Student: The target is dephospho-CoA kinase from a Clostridiaceae bacterium: MFVLGITGGIGTGKSTVASILRAAGIPVIDADAIAHELTLSRGETTEKIAQALGGDLLDADGALDRERVASLAFTNKRFLDTLSAIIHEDVIRAMDEKLEQGKRNKTKVMALDVPLPVKRGFLDV

The starting design is a 66-residue minibinder: QKEEAKIKIKDNFIEIEVDGMVIWLRSEDEDSDKKEIVEEFKELLKEIGLDYLAEALQEKFKKLNQ

Computed backbone of the complex, before any changes:
């Protein structure tokens, strides 16, 4: 199996490339969509956030309170760094799981759509 | 005008950096060789409309095999 990676900022044509790949039948793993999904409901990621940063960051359904988190992250670098590290770690794990599923399904090519260059972990650069 | 692409060809992956974008291909198969990865990357680059990068990759690979 081959893994195609695309990294770039806004205005680099990355979303157009992802659309072309999907139209060609190539599965595209969207890192930003995974990050969003991990914080939409009670789960391992939101529990880690609550344990590290406070349970009042979750709503009644266990989802992340996005407005409260955004307000704190804007003014508190240490809060932002801790939050980002927890989410990033779980996004990497979720991406690895999707790649392993693709290998089991004998997929020829899968694509990773990542917003920025990532440290060593799942990009061997 | 085309931006100059920075191309790295390694044992199990190829990276292209151009105009603030990084595109790379990795084989998950330990038995894949450089030629197989180069040919697959060229085909993918053509599919997404980056034929000039596919040509640049081919030229870089030819120089490595001289």
């Amino acid at each position: 199996m081959f893994v195609l990676g695309i990294t770039g900022g806004i205005g680099t044509g990355k979303s157009t490339v992802a659309s072309i790949l999907r139209a060609a039948g190539i599965p595209v793993i969207d890192a930003d969509a995974i990050a969003h999904e991990l914080t939409l409901s009670r789960g391992e990621t939101t529990e880690k956030i609550a344990q590290a940063l406070g349970g009042d960051l979750l709503d009644a359904d266990g989802a992340l309170d996005r407005e409260r988190v955004a307000s704190l992250a804007f003014t508190n670098k240490r809060f932002l760094d801790t939050l980002s590290a927890i989410i990033h770690e779980d996004v990497i794990r979720a991406m690895d799981e999707k790649l392993e599923q693709g290998k089991r399904n004998k997929t020829k090519v899968m694509a990773l759509d990542v917003p920025l260059p990532v440290k060593r972990g799942f990009l061997d650069v | 005008q085309k931006e100059e692409a920075k191309i790295k060809i390694k044992d199990n992956f190829i990276e292209i950096e151009v105009d603030g974008m990084v595109i790379w291909l990795r084989s998950e198969d330990e038995d894949s060789d450089k030629k197989e990865i180069v040919e697959e990357f060229k085909e993918l680059l053509k599919e997404i409309g980056l034929d000039y990068l596919a040509e640049a990759l081919q030229e870089k690979f030819k120089k490595l095999n001289q």

How do they meet?

Tutor: The binder's third strand pairs with a target strand, with backbone hydrogen bonds from Val22, Trp24, Arg26 and the adjoining Glu28 to target Thr7, Gly5, Val3 and Met1. Binder Leu25 lies against target Phe2 and Leu4, while the binder's first helix covers those residues and reaches target Val109, Val17, Ile20 and Leu21. All structures and outcomes here are computed predictions, untested by experiment.

Student: What do N12E and F13Y do?

Tutor: Predicted binding is about the same. Neither original loop residue has a steady contact, and Tyr13 only grazes target Leu123.

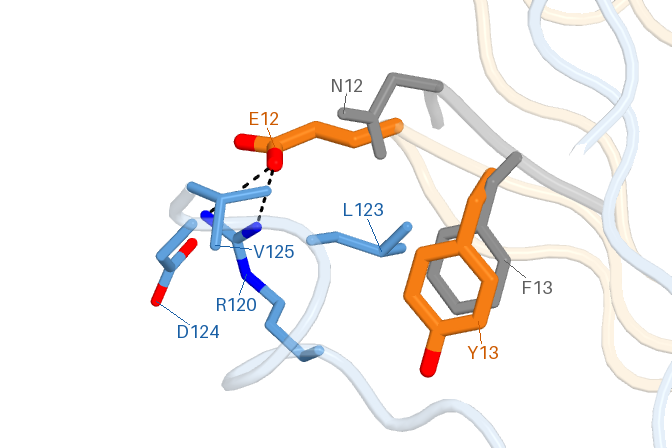
F13Y and N12E near target Arg120, Leu123 and Asp124, with old side chains gray, new ones orange and target residues blue. The close-ups each come from a single predicted structure, whose polar contacts are dashed; the text follows the consensus of the predictions, so the two can differ.

Student: And F13V, E15M, R26M and E40D?

Tutor: This variant is predicted to impair binding severely. Val13, Met15 and Met26 gain contacts around target Phe122 and Leu123, but Asp40 loses the salt bridge to target Lys108, and the binder helix sheds contacts with target Phe2, Val109 and Val17. Those losses may outweigh the gains.

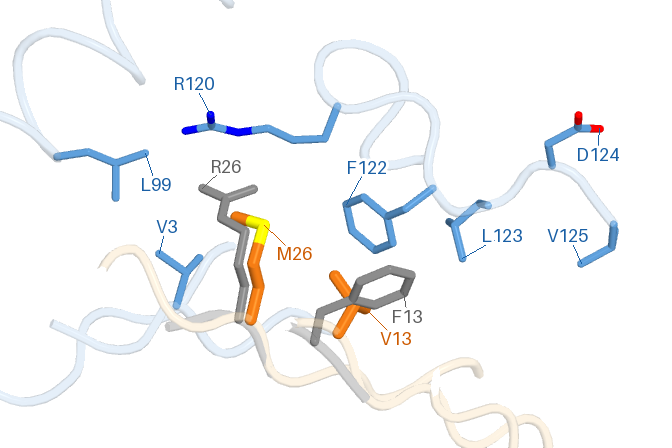
R26M and F13V beside target Val3, Arg120 and Phe122.

Student: What about E28Y with E47N?

Tutor: Expected affinity hardly moves. Tyr28 trades a salt bridge with target Lys103 for a hydrogen bond to target Glu100, while binder Asp29 takes over the bridge, perhaps compensating. Position 47 remains marginal.

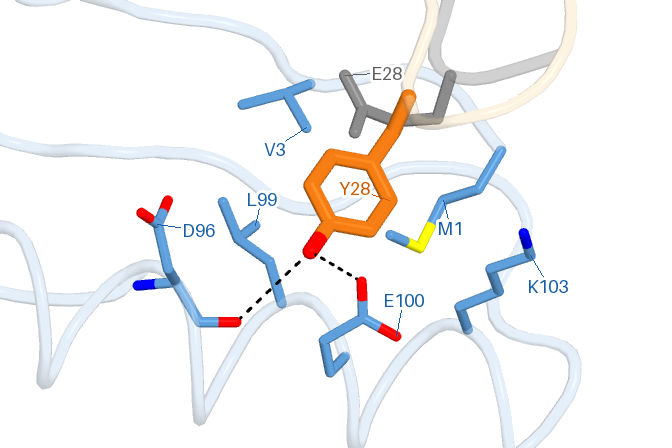
E28Y among target Leu99, Glu100 and Lys103.

Student: How do V18H and E40R fare?

Tutor: The calculation has no clear preference. Position 18 stays off the interface. Arg40 still meets target Phe2 but gives up the bridge to target Lys108, suggesting that this charge pair is dispensable.

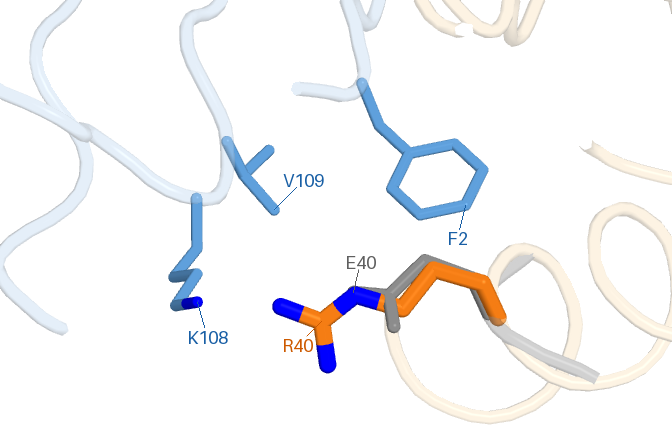
E40R beside target Phe2, Lys108 and Val109.

Student: S27N and E28M?

Tutor: Modelled binding holds level. Asn27 rests on target Phe2 as serine does. Met28 loses target Lys103 but keeps the backbone hydrogen bond to target Met1, which needs no charged side chain.

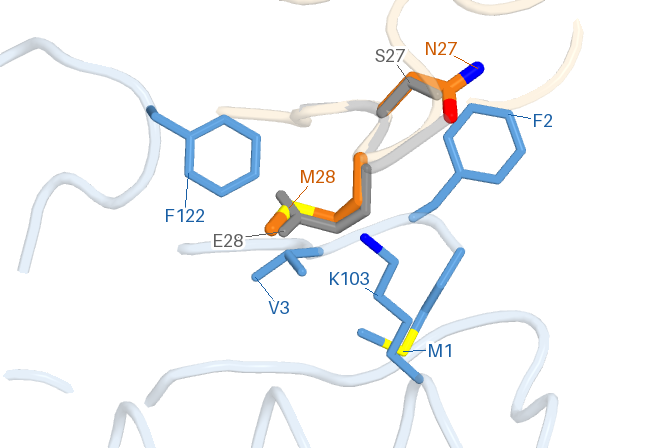
E28M and S27N near target Met1, Phe2 and Lys103.

Student: What happens with F13M and E40D?

Tutor: The pair is expected to reduce affinity. Met13 reaches target Gly121, but Asp40 lacks the salt bridge, and binder Glu36 and Ile48 leave target Phe2 and Val17. Since Arg40 is tolerated, looser helix packing seems a likelier cause than the missing bridge alone.

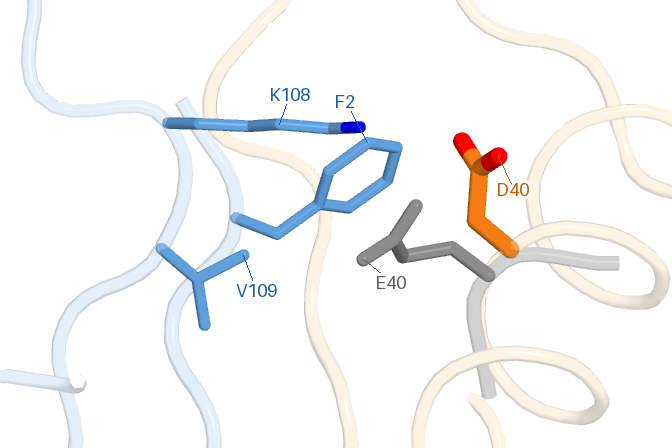
E40D beside target Phe2, Lys108 and Val109.

Student: And N12Y, M21P, I23V and E28K?

Tutor: They are strongly disfavored by the calculation. No reliable arrangement of the complex emerges, so new contacts are unknown. Proline lacks a backbone NH and may distort the pairing strand where Met21 skirts target Ile6 and Thr7, but its effect is not isolated.

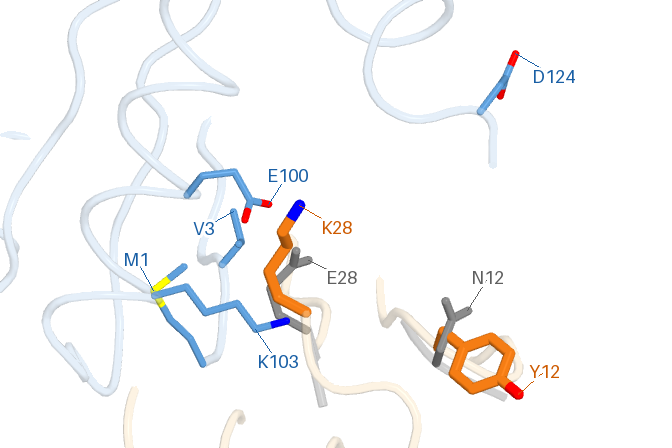
E28K and N12Y with target Met1, Lys103 and Asp124.

Student: What of K10E with F13V?

Tutor: Little change in binding is predicted. Neither loop position engages the target steadily before or after. Val13 alone is therefore unlikely to explain the earlier setback that includes it.

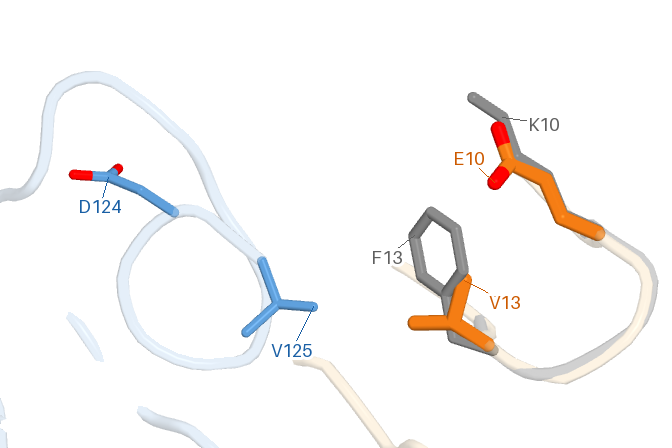
F13V and K10E near target Asp124 and Val125.

Student: L25N and I48L?

Tutor: The modelled interface deteriorates sharply. Leu48 keeps isoleucine's contacts with target Val17, Ile20 and Leu21, whereas Asn25 only brushes target Phe2 and Leu4. A polar amide probably substitutes poorly for leucine against that hydrophobic patch.

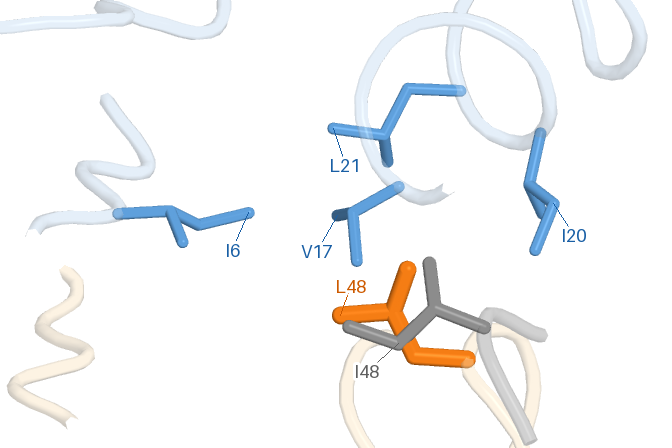
I48L facing target Val17, Ile20 and Leu21.

Student: How about N12H, I23H, L25K and S27T?

Tutor: These are expected to reduce affinity greatly. The binder cannot be placed with confidence. Putting histidine and lysine where hydrophobic residues face target Leu4 is a plausible cause.

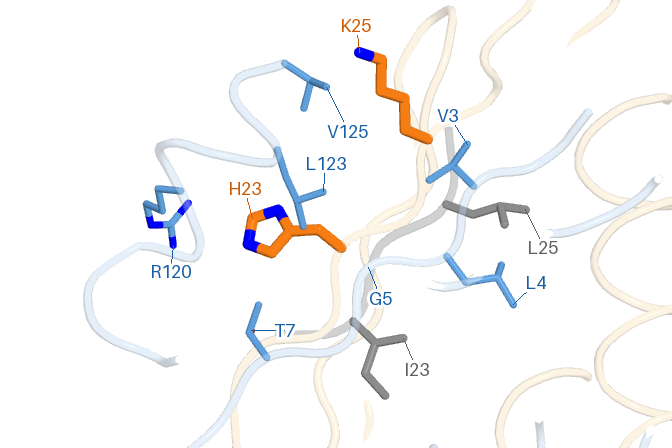
L25K and I23H near target Val3, Leu4 and Gly5.

Student: And S27E, E28T, E40V and I48S?

Tutor: The calculation rates this variant about equal. Glu27 and Val40 retain target Phe2, and Thr28 keeps the backbone bond to target Met1. Ser48 largely withdraws from the target helix, though binder Leu50 now reaches target Val17, possibly compensating. The starting sequence remains the best design so far.

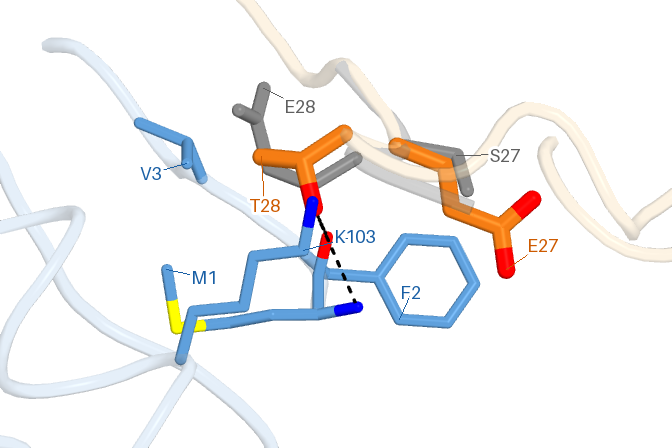
E28T and S27E beside target Met1, Phe2 and Lys103.

Student: What do D19G and I23M do?

Tutor: They are predicted to improve binding, and both carry forward in the best design so far. Gly19 drops a faint contact with target Thr12, and Met23 adds a light touch on target Ile6. Binder Met21 now settles against target Ile6 and Val17, and binder Leu44 against target Leu4. A more flexible loop and side chain may let these neighbors fit better, though neither substitution can be credited alone.

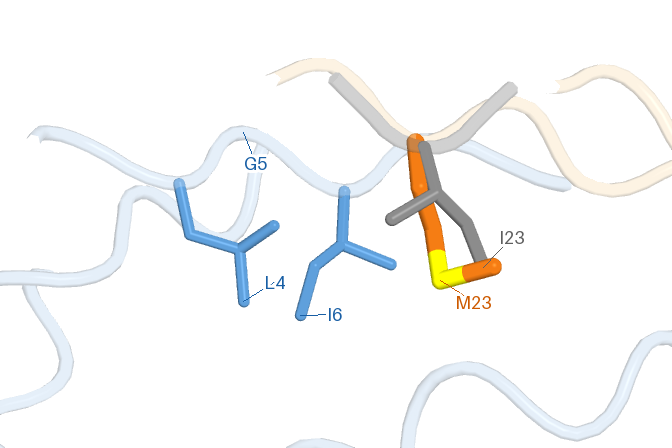
I23M alongside target Leu4, Gly5 and Ile6.

Student: On that background, L25F, E40D, F41L and L44R?

Tutor: A large loss of affinity is predicted, with no dependable model of the complex. The original residues cover target Phe2, Leu4 and Val109. Arg44 may bring charge into that nonpolar patch, but the other substitutions could contribute.

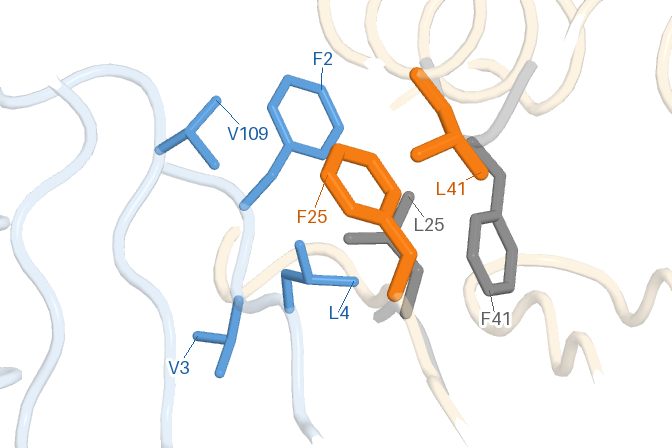
L25F and F41L near target Phe2, Leu4 and Val109.

Student: What about L25F with M21L?

Tutor: Predicted binding roughly matches the best design so far, which stands. Phe25 preserves the packing against target Phe2 and Leu4, so an aromatic ring seems acceptable there. Binder Leu21 contacts target Lys14 instead of Ile6 and Val17.

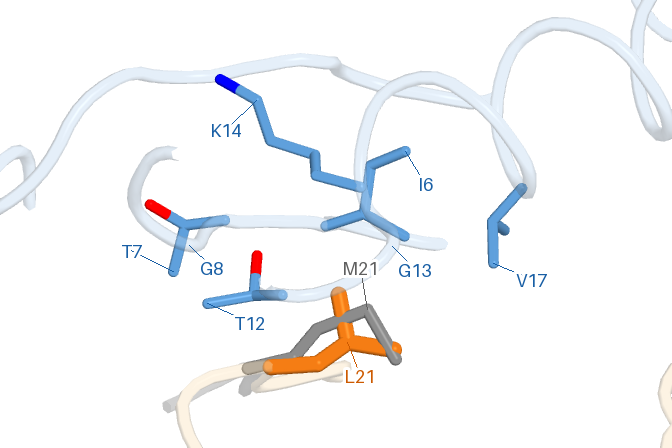
M21L among target Ile6, Lys14 and Val17.

Student: And E4N, M21L, V22I and E36D?

Tutor: The modelled interface improves, and all four join the best design so far. Binder Leu21 again shifts to target Lys14. Ile22, strand-friendly like valine, keeps the backbone bond and packing with target Thr7. Asn4 has no steady contact, and position 36 still skims target Phe2. These contacts do not clearly explain the gain.

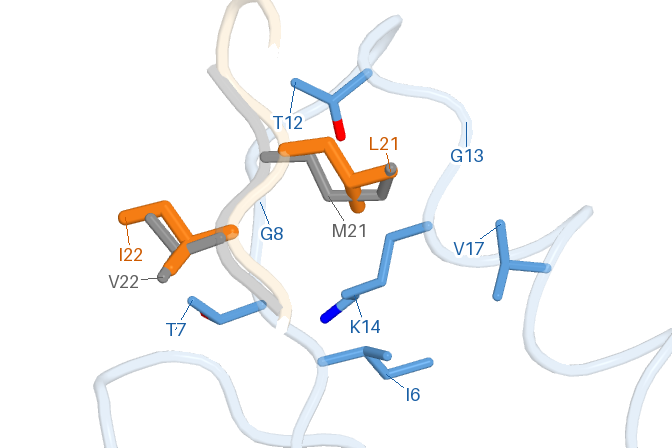
M21L and V22I near target Ile6, Thr7 and Lys14.

Student: From there, R26W and L44E?

Tutor: This pair is predicted to impair binding badly, leaving no trustworthy placement. Beforehand, Arg26 lies against target Val3 and Phe122, and Leu44 against target Leu4 and Val109. Charge at 44 is again suspect, although bulky Trp26 could also interfere.

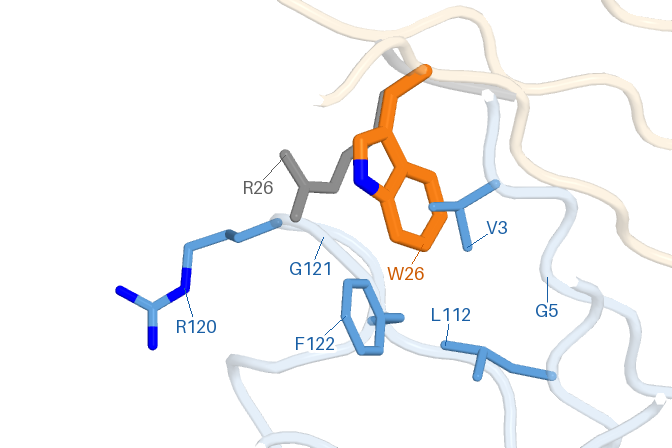
R26W near target Val3, Arg120 and Phe122.

Student: How do E28D, D29E, F41L and E47I fare?

Tutor: Expected affinity is essentially unchanged, so none is kept. Asp28 holds the backbone bond to target Met1 but loses its packing, and position 29 stays peripheral. Leu41 and Ile47 make lighter contact with target Leu4 and Ala24, apparently at little cost.

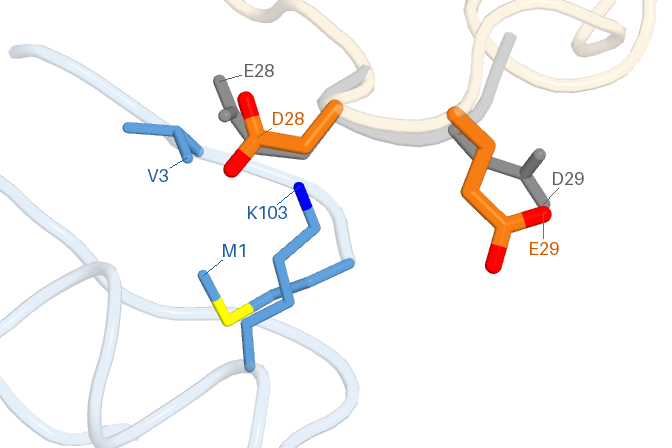
E28D and D29E beside target Met1, Val3 and Lys103.

Student: Which design comes out best overall?

Tutor: The calculation favors the one carrying E4N, D19G, M21L, V22I, I23M and E36D, whose interface is confidently predicted: QKENAKIKIKDNFIEIEVGGLIMWLRSEDEDSDKKDIVEEFKELLKEIGLDYLAEALQEKFKKLNQ

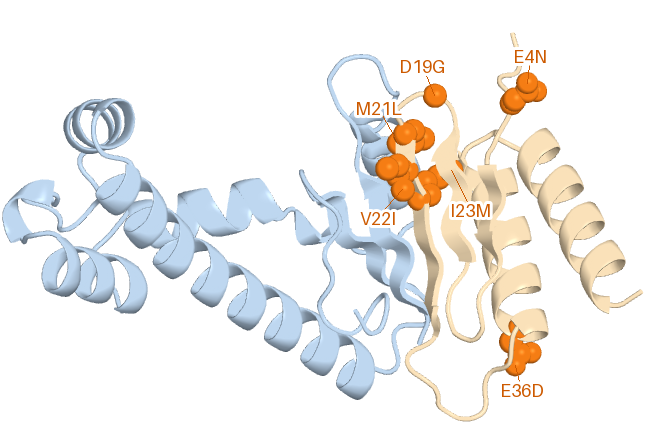
The final complex, with the target pale blue, the binder pale orange and side chains that differ from the start as orange spheres.

Student: What does this target want from a binder?

Tutor: The predictions favor strand pairing backed by hydrophobic packing. Binder positions 22, 24, 26 and 28 supply the backbone hydrogen bonds, with Trp24 also covering target Val114 and Phe122. Leucine or phenylalanine at 25 suits target Phe2 and Leu4, and Leu44 suits target Leu4 and Val109. Gly19 and nonpolar residues at 21 to 23 belong to the favored combinations. Binder Ile48 covers the target helix, though serine is tolerated in one combination, and positions 13, 27, 28 and 47 accept varied side chains.

The calculation disfavors variants with proline in the pairing strand, polar residues at 23 or 25, or charge at 44. Aspartate at 40 also appears only in disfavored variants, although arginine and valine pass there. Each of these warnings is inferred from combined substitutions, but together they suggest that preserving the strand and its hydrophobic cover matters more than keeping the salt bridges.